# Reshaping a nanobody against a Campylobacter oxidoreductase

The target is an SDR family NAD(P)-dependent oxidoreductase from Campylobacter fetus.

Target sequence, possibly one domain of the protein: MKTALVTGASRGIGRAIANKLLNRGYYVISIARNFDNDTKTMQNQKCISLDLMKNSAIDELKAQIKDYDINTIIHNLGGKINEDNQPLTSQALKNSIHFNLGIAVDINSLLIPKIQNSSIGGGVV

Starting nanobody, numbered sequentially along the chain: QVQLVESGGGLVQAGGSLRLSCAASGFTISNDRMYWYRQAPGKEREWVAAIGKKGDDTEYADSVKGRFTISRDNAKNTVYLQMNSLKPEDTAVYYCYVNRPLEYWGQGTQVTVSA

Structure prediction before any mutation:
């Protein structure tokens, strides 16, 4: 069974991608801050409630996915995270870059070596 | 009904030690990676430690490496967290956690470290 990891997978486009992968026979590891009960109970899925912006998030993710042979990664996390009414600061810009790009790089760094060594092959999208 | 119950918390002076226990019921932990988390007042819950199914494969947050040790006794269906060289910043409610594939949390045990 192929295993995919999908970020931002609780709703919207990320949830739709996760559901389509499930229908195609994938096991899906879904990552978001929160999931509703209907999503949590779906078969062939593991939901990890995790804020990927936290400092320890990548280490926590590594510990939760260690026993899985992940061969497909879907990076769907992104968007605007600046608070309204606040001037754009250097820190706010750095946070936005990390949310939209840095997290994906960190997850790739964790998983690409495993994908390259996987017996069934895989990719990153 | 899956249930996780933590115990062993309390008040301790800085530099002291505590051992936390997490007793599981409604499932056998022998097939699951087990985790400890903590939540300090006014802060988000943060991951502390993880342990593999056989008691190997331990991982720790940087803030506790070298001071805390996670262990398990599958025959007793229990996970432990040995906390040494405690600091005031370790003050938190400590939670046991498993994801199989539903996420389950214990009720937590209070640890307070005085200066």
């Amino acid at each position: 069974m192929k295993t995919a990891l999908v970020t931002g997978a609780s709703r919207g486009i990320g949830r739709a991608i996760a559901n389509k992968l499930l229908n195609r026979g994938y096991y899906v590891i879904s990552i978001a801050r929160n999931f509703d009960n209907d999503t949590k109970t779906m078969q062939n899925q593991k939901c990890i409630s995790l804020d990927l912006m936290k400092n320890s998030a990548i280490d926590e993710l590594k510990a939760q996915i260690k026993d899985y042979d992940i061969n497909t990664i879907i990076h769907n996390l992104g968007g605007k995270i600046n608070e309204d009414n606040q001037p754009l600061t250097s820190q706010a810009l750095k946070n936005s870059i990390h949310f939209n790009l840095g997290i994906a790089v960190d997850i790739n760094s964790l998983l690409i070596p495993k994908i390259q060594n996987s017996s069934i092959g895989g990719g990153v999208v | 009904q899956v249930q996780l119950v933590e115990s062993g918390g309390g008040l301790v002076q800085a530099g002291g030690s505590l051992r936390l226990s997490c007793a599981a019921s409604g499932f056998t932990i022998s097939n699951d990676r087990m985790y400890w988390y903590r939540q300090a007042p006014g802060k988000e819950r943060e991951w502390v430690a993880a342990i593999g199914k056989k008691g190997d494969d331990t991982e720790y947050a940087d803030s506790v490496k070298g001071r805390f040790t996670i262990s398990r006794d599958n025959a007793k269906n229990t996970v432990y967290l040995q906390m040494n060289s405690l600091k005031p910043e370790d003050t938190a409610v400590y939670y046991c956690y498993v994801n199989r594939p539903l996420e389950y949390w214990g009720q937590g045990t209070q640890v307070t470290v005085s200066a």

All the structures and binding outcomes here come from computation, and none has been measured.

## Design 1: N99F

The binder's Asn99, in CDR3, rests against the target's Lys46 and hydrogen-bonds to the backbone of its neighbor Cys47. Putting phenylalanine here has a strongly negative predicted effect.

The variant has no reliable binding pose. A phenyl ring cannot make that hydrogen bond and is probably too bulky to sit so close to the target's strand. The starting nanobody remains the reference, the best design so far.

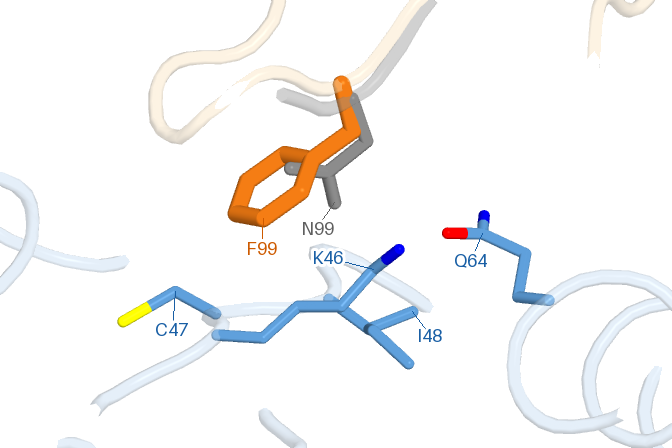
N99F overlaid on the earlier pose near target Lys46, Cys47, Ile48 and Gln64, with the old side chain gray, the new one orange and target residues blue. These views use one predicted model apiece and draw its polar contacts as dashes; the text follows the consensus of the predictions, so the two can differ.

## Design 2: L102P

Further along CDR3, Leu102 lies against the target's Lys40. With proline in its place, the predicted effect is positive.

Pro102 touches the same lysine, so the contacts do not explain the gain. Proline restricts the backbone and may hold the loop in a shape suited to binding. This design becomes the reference.

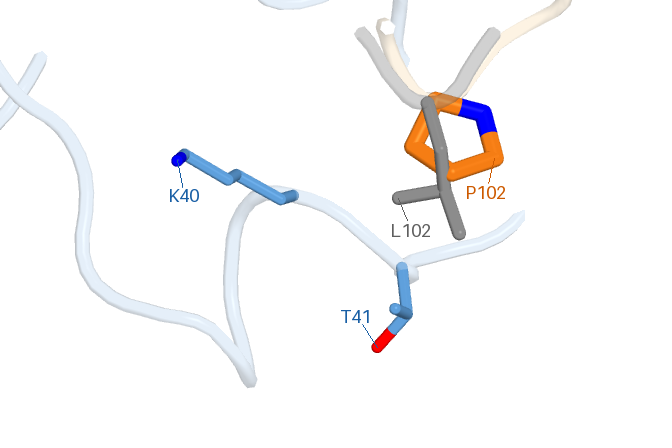
L102P beside target Lys40 and Thr41.

## Design 3: Y97H + P101R

Both substitutions fall in CDR3, where Tyr97 packs against and hydrogen-bonds to the target's Gln64, and Pro101 leans on the target's Lys46. The pair's predicted effect is sharply negative.

His97 keeps the hydrogen bond but not the packing. Arg101 reaches toward the target's Met42 and Gln43, hydrogen-bonding to both, while the binder's Glu103 loses its bond to target Ser49. The new bonds may not repay the lost packing and loop rigidity, though neither substitution can be singled out. Both are dropped.

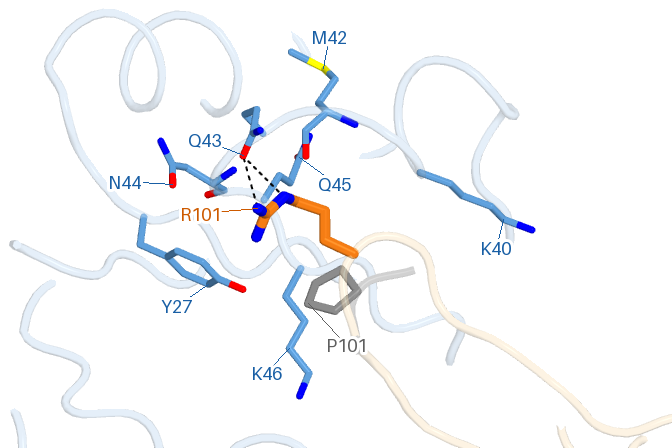
P101R with target Tyr27, Lys40 and the stretch from Met42 to Lys46.

## Design 4: Y35K

Tyr35 of CDR1 covers Ala63 and Gln64 on a target helix and hydrogen-bonds to the Ala63 backbone. Lysine here gives a large negative predicted effect.

No dependable pose emerges. A slim, charged chain is probably a poor replacement for a flat ring over alanine's methyl group, so the tyrosine stays.

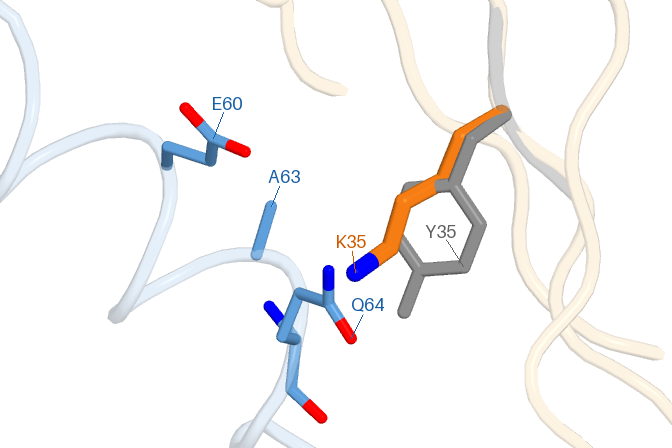
Y35K superimposed on the earlier pose, with target Glu60, Ala63 and Gln64.

## Design 5: Y97G

Glycine removes the whole side chain of the binder's Tyr97, which both packs against and bonds to target Gln64. The predicted effect is heavily negative.

The complex does not settle into a trustworthy arrangement. Glycine likely leaves a gap beside Gln64 and loosens the base of CDR3. The reference is unchanged.

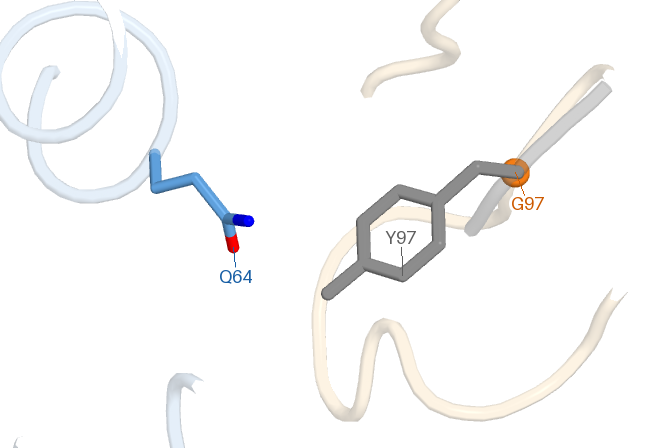
Y97G placed on the earlier pose beside target Gln64.

## Design 6: E59Q

In CDR2, Glu59 touches the target's Ala63 and Lys66 and forms a salt bridge with the lysine. Glutamine has nearly the same shape without the charge, and its predicted effect is neutral.

Gln59 stays against Ala63 but lets go of Lys66. The salt bridge apparently adds little, as is common when charges are exposed to water. With no gain, the reference keeps Glu59.

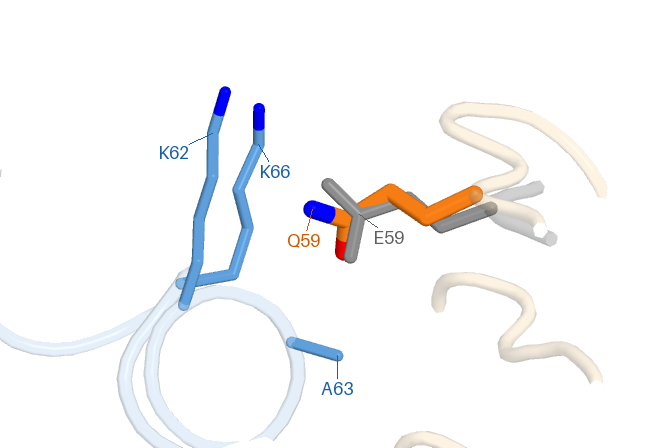
E59Q near target Lys62, Ala63 and Lys66.

## Design 7: P102R

The binder's Pro102, which sits against target Lys40, becomes arginine. This time the predicted effect is negative.

Arg102 only grazes the target's Lys40 and Thr41. The binder's Glu103 gains a bond to the backbone of target Ser49, but Asn99 loses one it makes to target Gln64 in the reference. A positive charge beside a lysine and a more flexible loop are both plausible costs. Proline is retained.

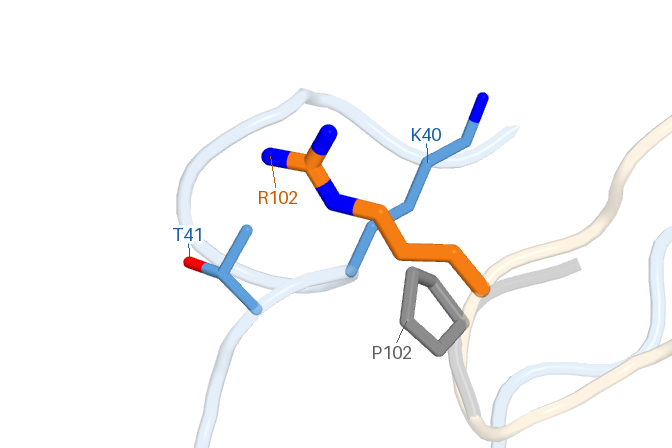
P102R alongside target Lys40 and Thr41.

## Design 8: R33Y + Y97H

Arg33 in CDR1 packs against Lys66 and forms a salt bridge with Asp67, both in a target loop. It becomes tyrosine, while Tyr97, the partner of target Gln64, becomes histidine. Together they have a negative predicted effect.

Tyr33 lies against both loop residues but cannot form the salt bridge, and His97 hardly reaches Gln64. New salt bridges link the binder's Lys53, Glu59 and Glu103 to the target's Asp67, Lys62 and Lys40, respectively, without rescuing the design. Either substitution could be responsible, and neither is kept.

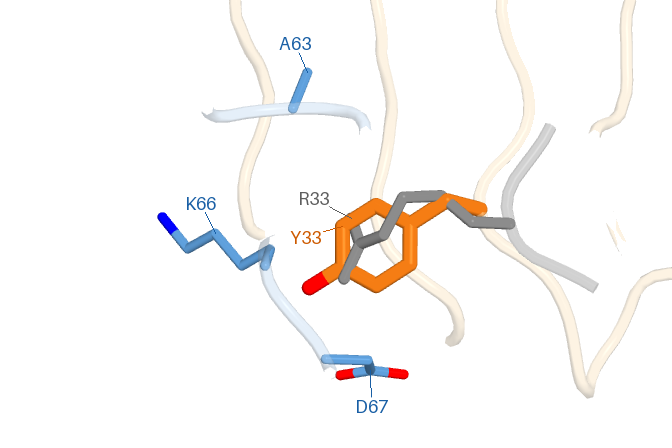
R33Y with target Ala63, Lys66 and Asp67.

## Design 9: Y97L + P102A

Two CDR3 residues become aliphatic: Tyr97, which packs and bonds at target Gln64, and Pro102, which touches target Lys40. The predicted effect is negative by a wide margin.

There is no credible pose to inspect. Leucine cannot hydrogen-bond through its side chain, and alanine lacks proline's rigidity, so both may contribute. The reference stands.

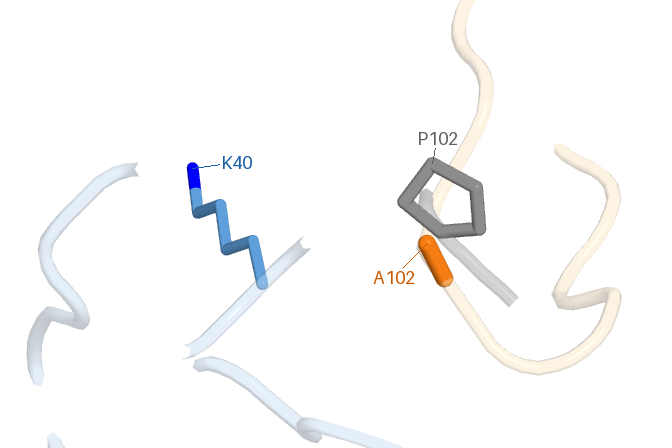
P102A next to target Lys40.

## Design 10: E103S

Glu103 of CDR3 hydrogen-bonds to Ser49 on a target strand. Shortening it to serine yields a negative predicted effect.

Ser103 makes no lasting contact, and the binder's Tyr97 and Asn99 both lose their hold on target Gln64. Serine is probably too short to reach the target, and the wider losses suggest that glutamate helps position the whole loop. Glu103 stays.

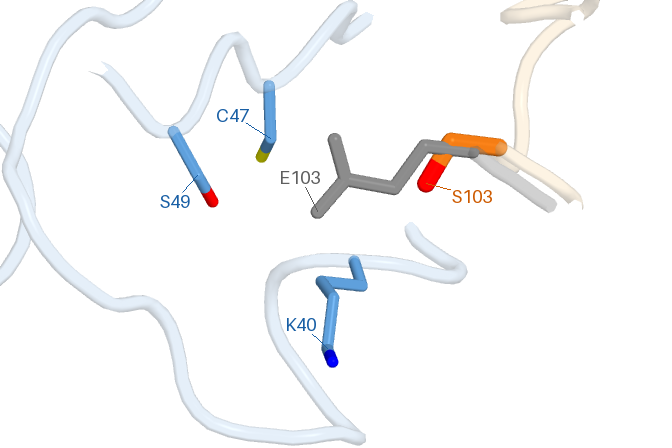
E103S near target Lys40, Cys47 and Ser49.

## Design 11: E59V + N99Q

Valine replaces the binder's Glu59, which contacts target Ala63 and Lys66. Glutamine replaces Asn99, which in the reference hydrogen-bonds to the target's Lys46, Cys47 and Gln64. For this pair, the predicted effect is severely negative.

No convincing pose is found. Since design 6 shows that the charge at position 59 is dispensable, suspicion falls on Gln99, whose extra carbon could misplace the amide. Valine's branched shape is not tested alone, however, and could also matter. Neither is carried forward.

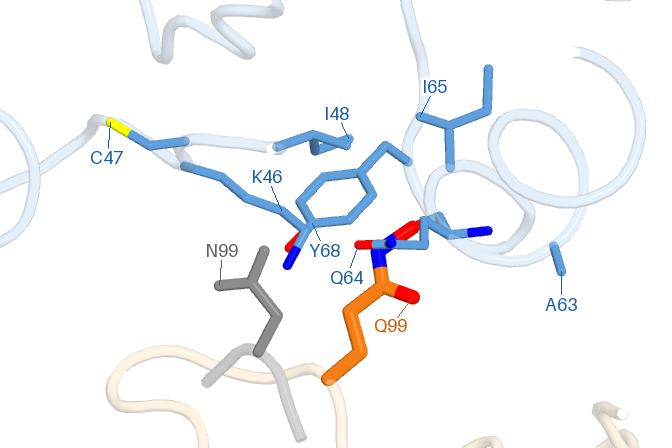
N99Q among target Lys46, Cys47, Ile48, Ala63, Gln64, Ile65 and Tyr68.

## Design 12: Y35F + E59Q

The binder's Tyr35 gives up the hydroxyl that bonds to the backbone of target Ala63, and Glu59 gives up the charge that pairs with target Lys66. The predicted effect comes out positive.

Phe35 still covers Ala63 and Gln64, and Gln59 still touches Ala63. Hydrogen bonds also disappear between binder Asn99 and target Gln64, and between binder Glu103 and target Ser49, so added contacts do not explain the gain.

Because E59Q alone is neutral, Y35F is the likelier source, although the two may cooperate. Perhaps burying the hydroxyl costs more than its bond returns. This is the new reference, carrying L102P, Y35F and E59Q.

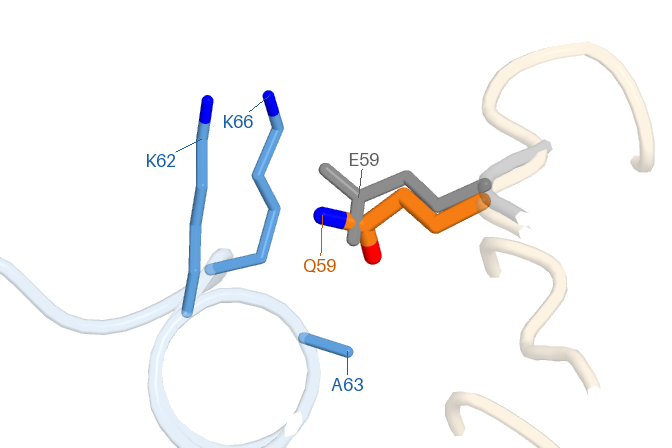
E59Q with target Lys62, Ala63 and Lys66.

## Design 13: F35N

Asparagine takes the place of the binder's Phe35, the ring over target Ala63 and Gln64. A large negative effect is predicted.

Asn35 has no stable contact with the target. Its neighbors rearrange: binder Arg33 bonds to the backbone of target Ala63, and Asn99 replaces Tyr97 in bonding to target Gln64. A small polar side chain seems unable to cover this patch of helix, so Phe35 remains.

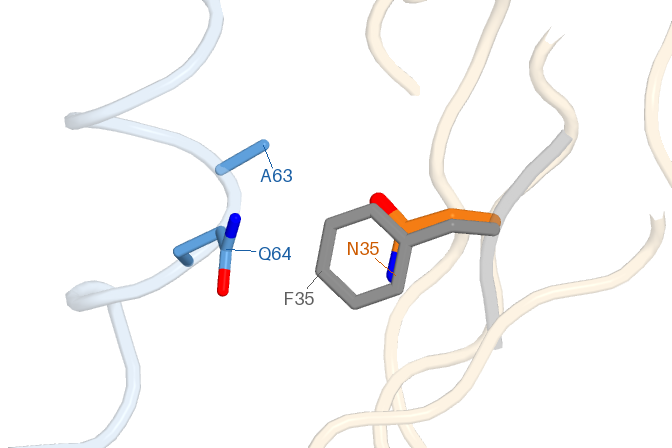
F35N facing target Ala63 and Gln64.

## Design 14: Y97R

The binder's Tyr97, still hydrogen-bonded to target Gln64, becomes arginine. In the prediction, the effect is negative.

Arg97 preserves the bond but brings a positive charge close to the target's Lys46. The binder's Asn99 changes its hydrogen bonding and no longer packs against that lysine. Repulsion is a likely cause, and reaching Gln64 is evidently not all this position requires. Tyrosine is kept.

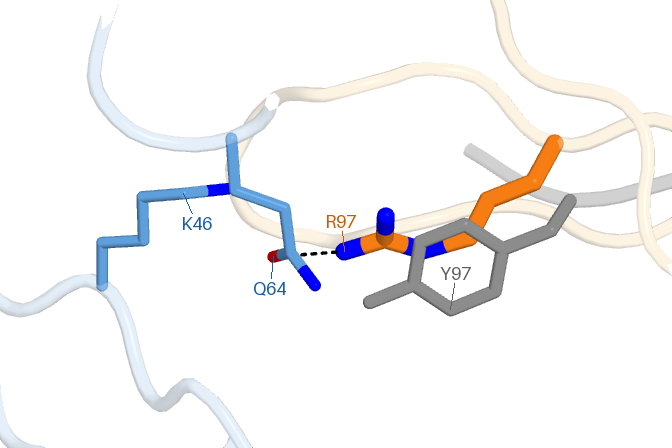
Y97R with target Lys46 and Gln64.

## Design 15: F35V

Valine, hydrophobic but smaller, replaces the binder's Phe35 against target Ala63 and Gln64. Its predicted effect is strongly negative.

The variant lacks a well-defined pose. Hydrophobicity alone seems insufficient, probably because valine cannot reach as far as the ring. The reference does not change.

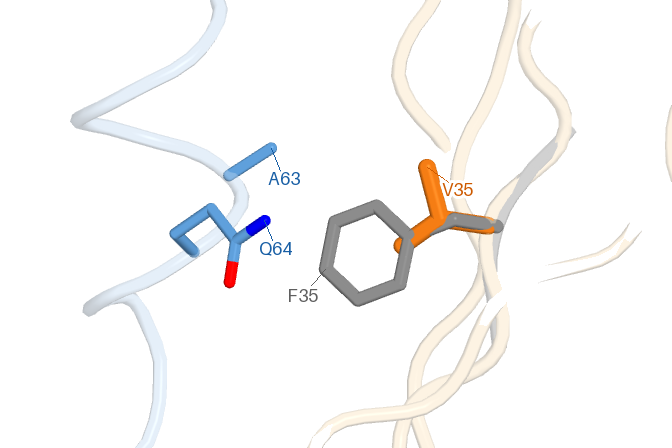
F35V overlaid on the earlier pose at target Ala63 and Gln64.

## Design 16: F35Y + K53E

The binder's Phe35, over target Ala63 and Gln64, reverts to tyrosine. In CDR2, Lys53, which only brushes target Asp67, reverses its charge. The combined predicted effect is negative.

Tyr35 restores the bond to the Ala63 backbone, while Glu53 makes no consistent contact. This fits a preference for phenylalanine, but an acid near Asp67 could also account for the loss. Both substitutions are set aside.

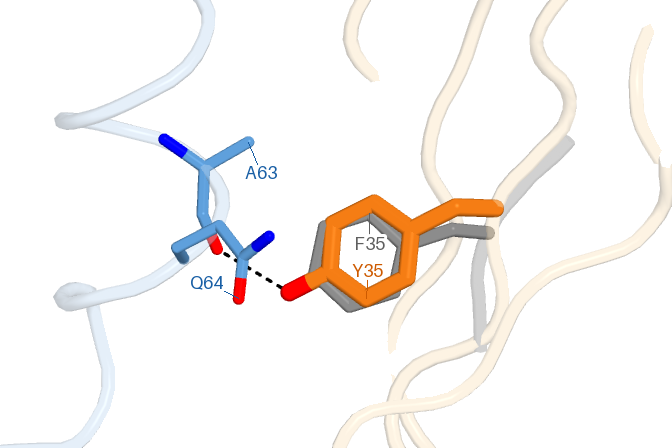
F35Y against target Ala63 and Gln64.

## Design 17: R33S + F35L

Both changes are in CDR1. Arg33 packs against target Lys66 and pairs with Asp67, and Phe35 rests on target Ala63 and Gln64. Serine and leucine together produce a negative predicted effect.

Ser33 still touches Lys66 and trades the salt bridge for hydrogen bonds to Asp67. Leu35 keeps the helix contacts, but the binder's Asp32 now sits near the like-charged Asp67. Losing the positive charge, the ring or both may be the cost. The reference is retained.

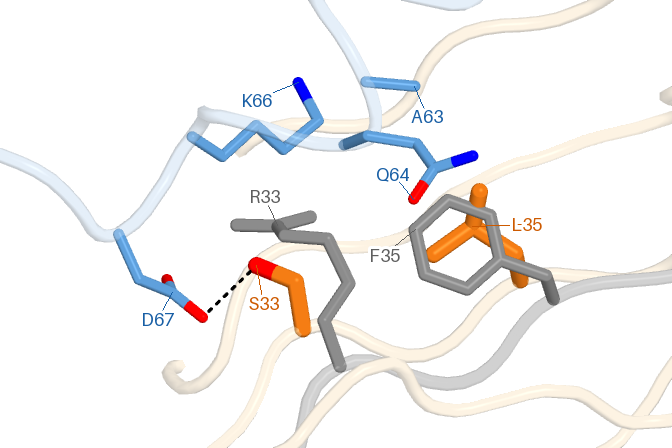
R33S + F35L with target Ala63, Gln64, Lys66 and Asp67.

## What this target wants from a binder

The best design overall is design 12, with Y35F + E59Q + L102P. Its predicted binding is far better than the starting nanobody's, though its modelled interface is only moderately confident.

Final sequence: QVQLVESGGGLVQAGGSLRLSCAASGFTISNDRMFWYRQAPGKEREWVAAIGKKGDDTQYADSVKGRFTISRDNAKNTVYLQMNSLKPEDTAVYYCYVNRPPEYWGQGTQVTVSA

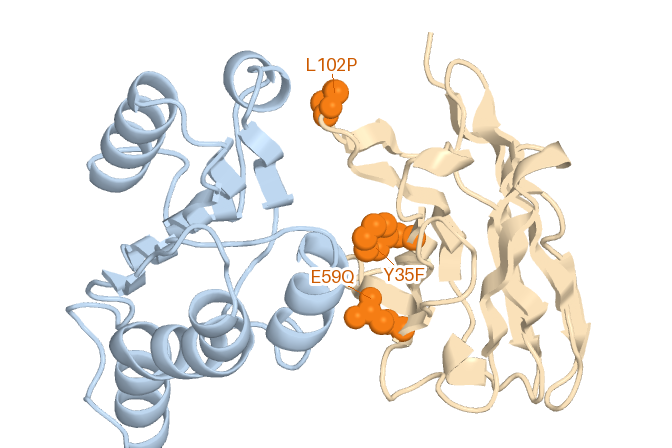
The final complex, with the target pale blue, the binder pale orange and side chains that differ from the start shown as orange spheres.

The predictions favor covering the target's helix from Asp59 to Gln64 with aromatic side chains. Binder position 35 does best with phenylalanine over Ala63 and Gln64, with tyrosine workable and lysine, asparagine and valine strongly disfavored. Position 97 favors tyrosine, which bonds to Gln64, and every design that replaces it fares worse. Framework residues Tyr37 and Trp47 also lie on this helix, though neither is varied.

In CDR3, the predictions favor a compact amide, Asn99, against the target's strand at Lys46 and Cys47, with Pro101 beside it. They also favor proline at 102 and the long, acidic Glu103, which pairs with target Lys40 in the final model. At the other edge, binder Arg33 complements target Asp67, although it is never changed alone. Position 59 accepts glutamate or glutamine.

The changes to avoid, according to these predictions, are extra bulk at binder position 99, small or charged residues in place of the rings at 35 and 97, and positive charge near the target's Lys40 and Lys46. Extra hydrogen bonds and salt bridges are an unreliable guide here: well-fitted rings and a CDR3 that holds its shape appear to matter more.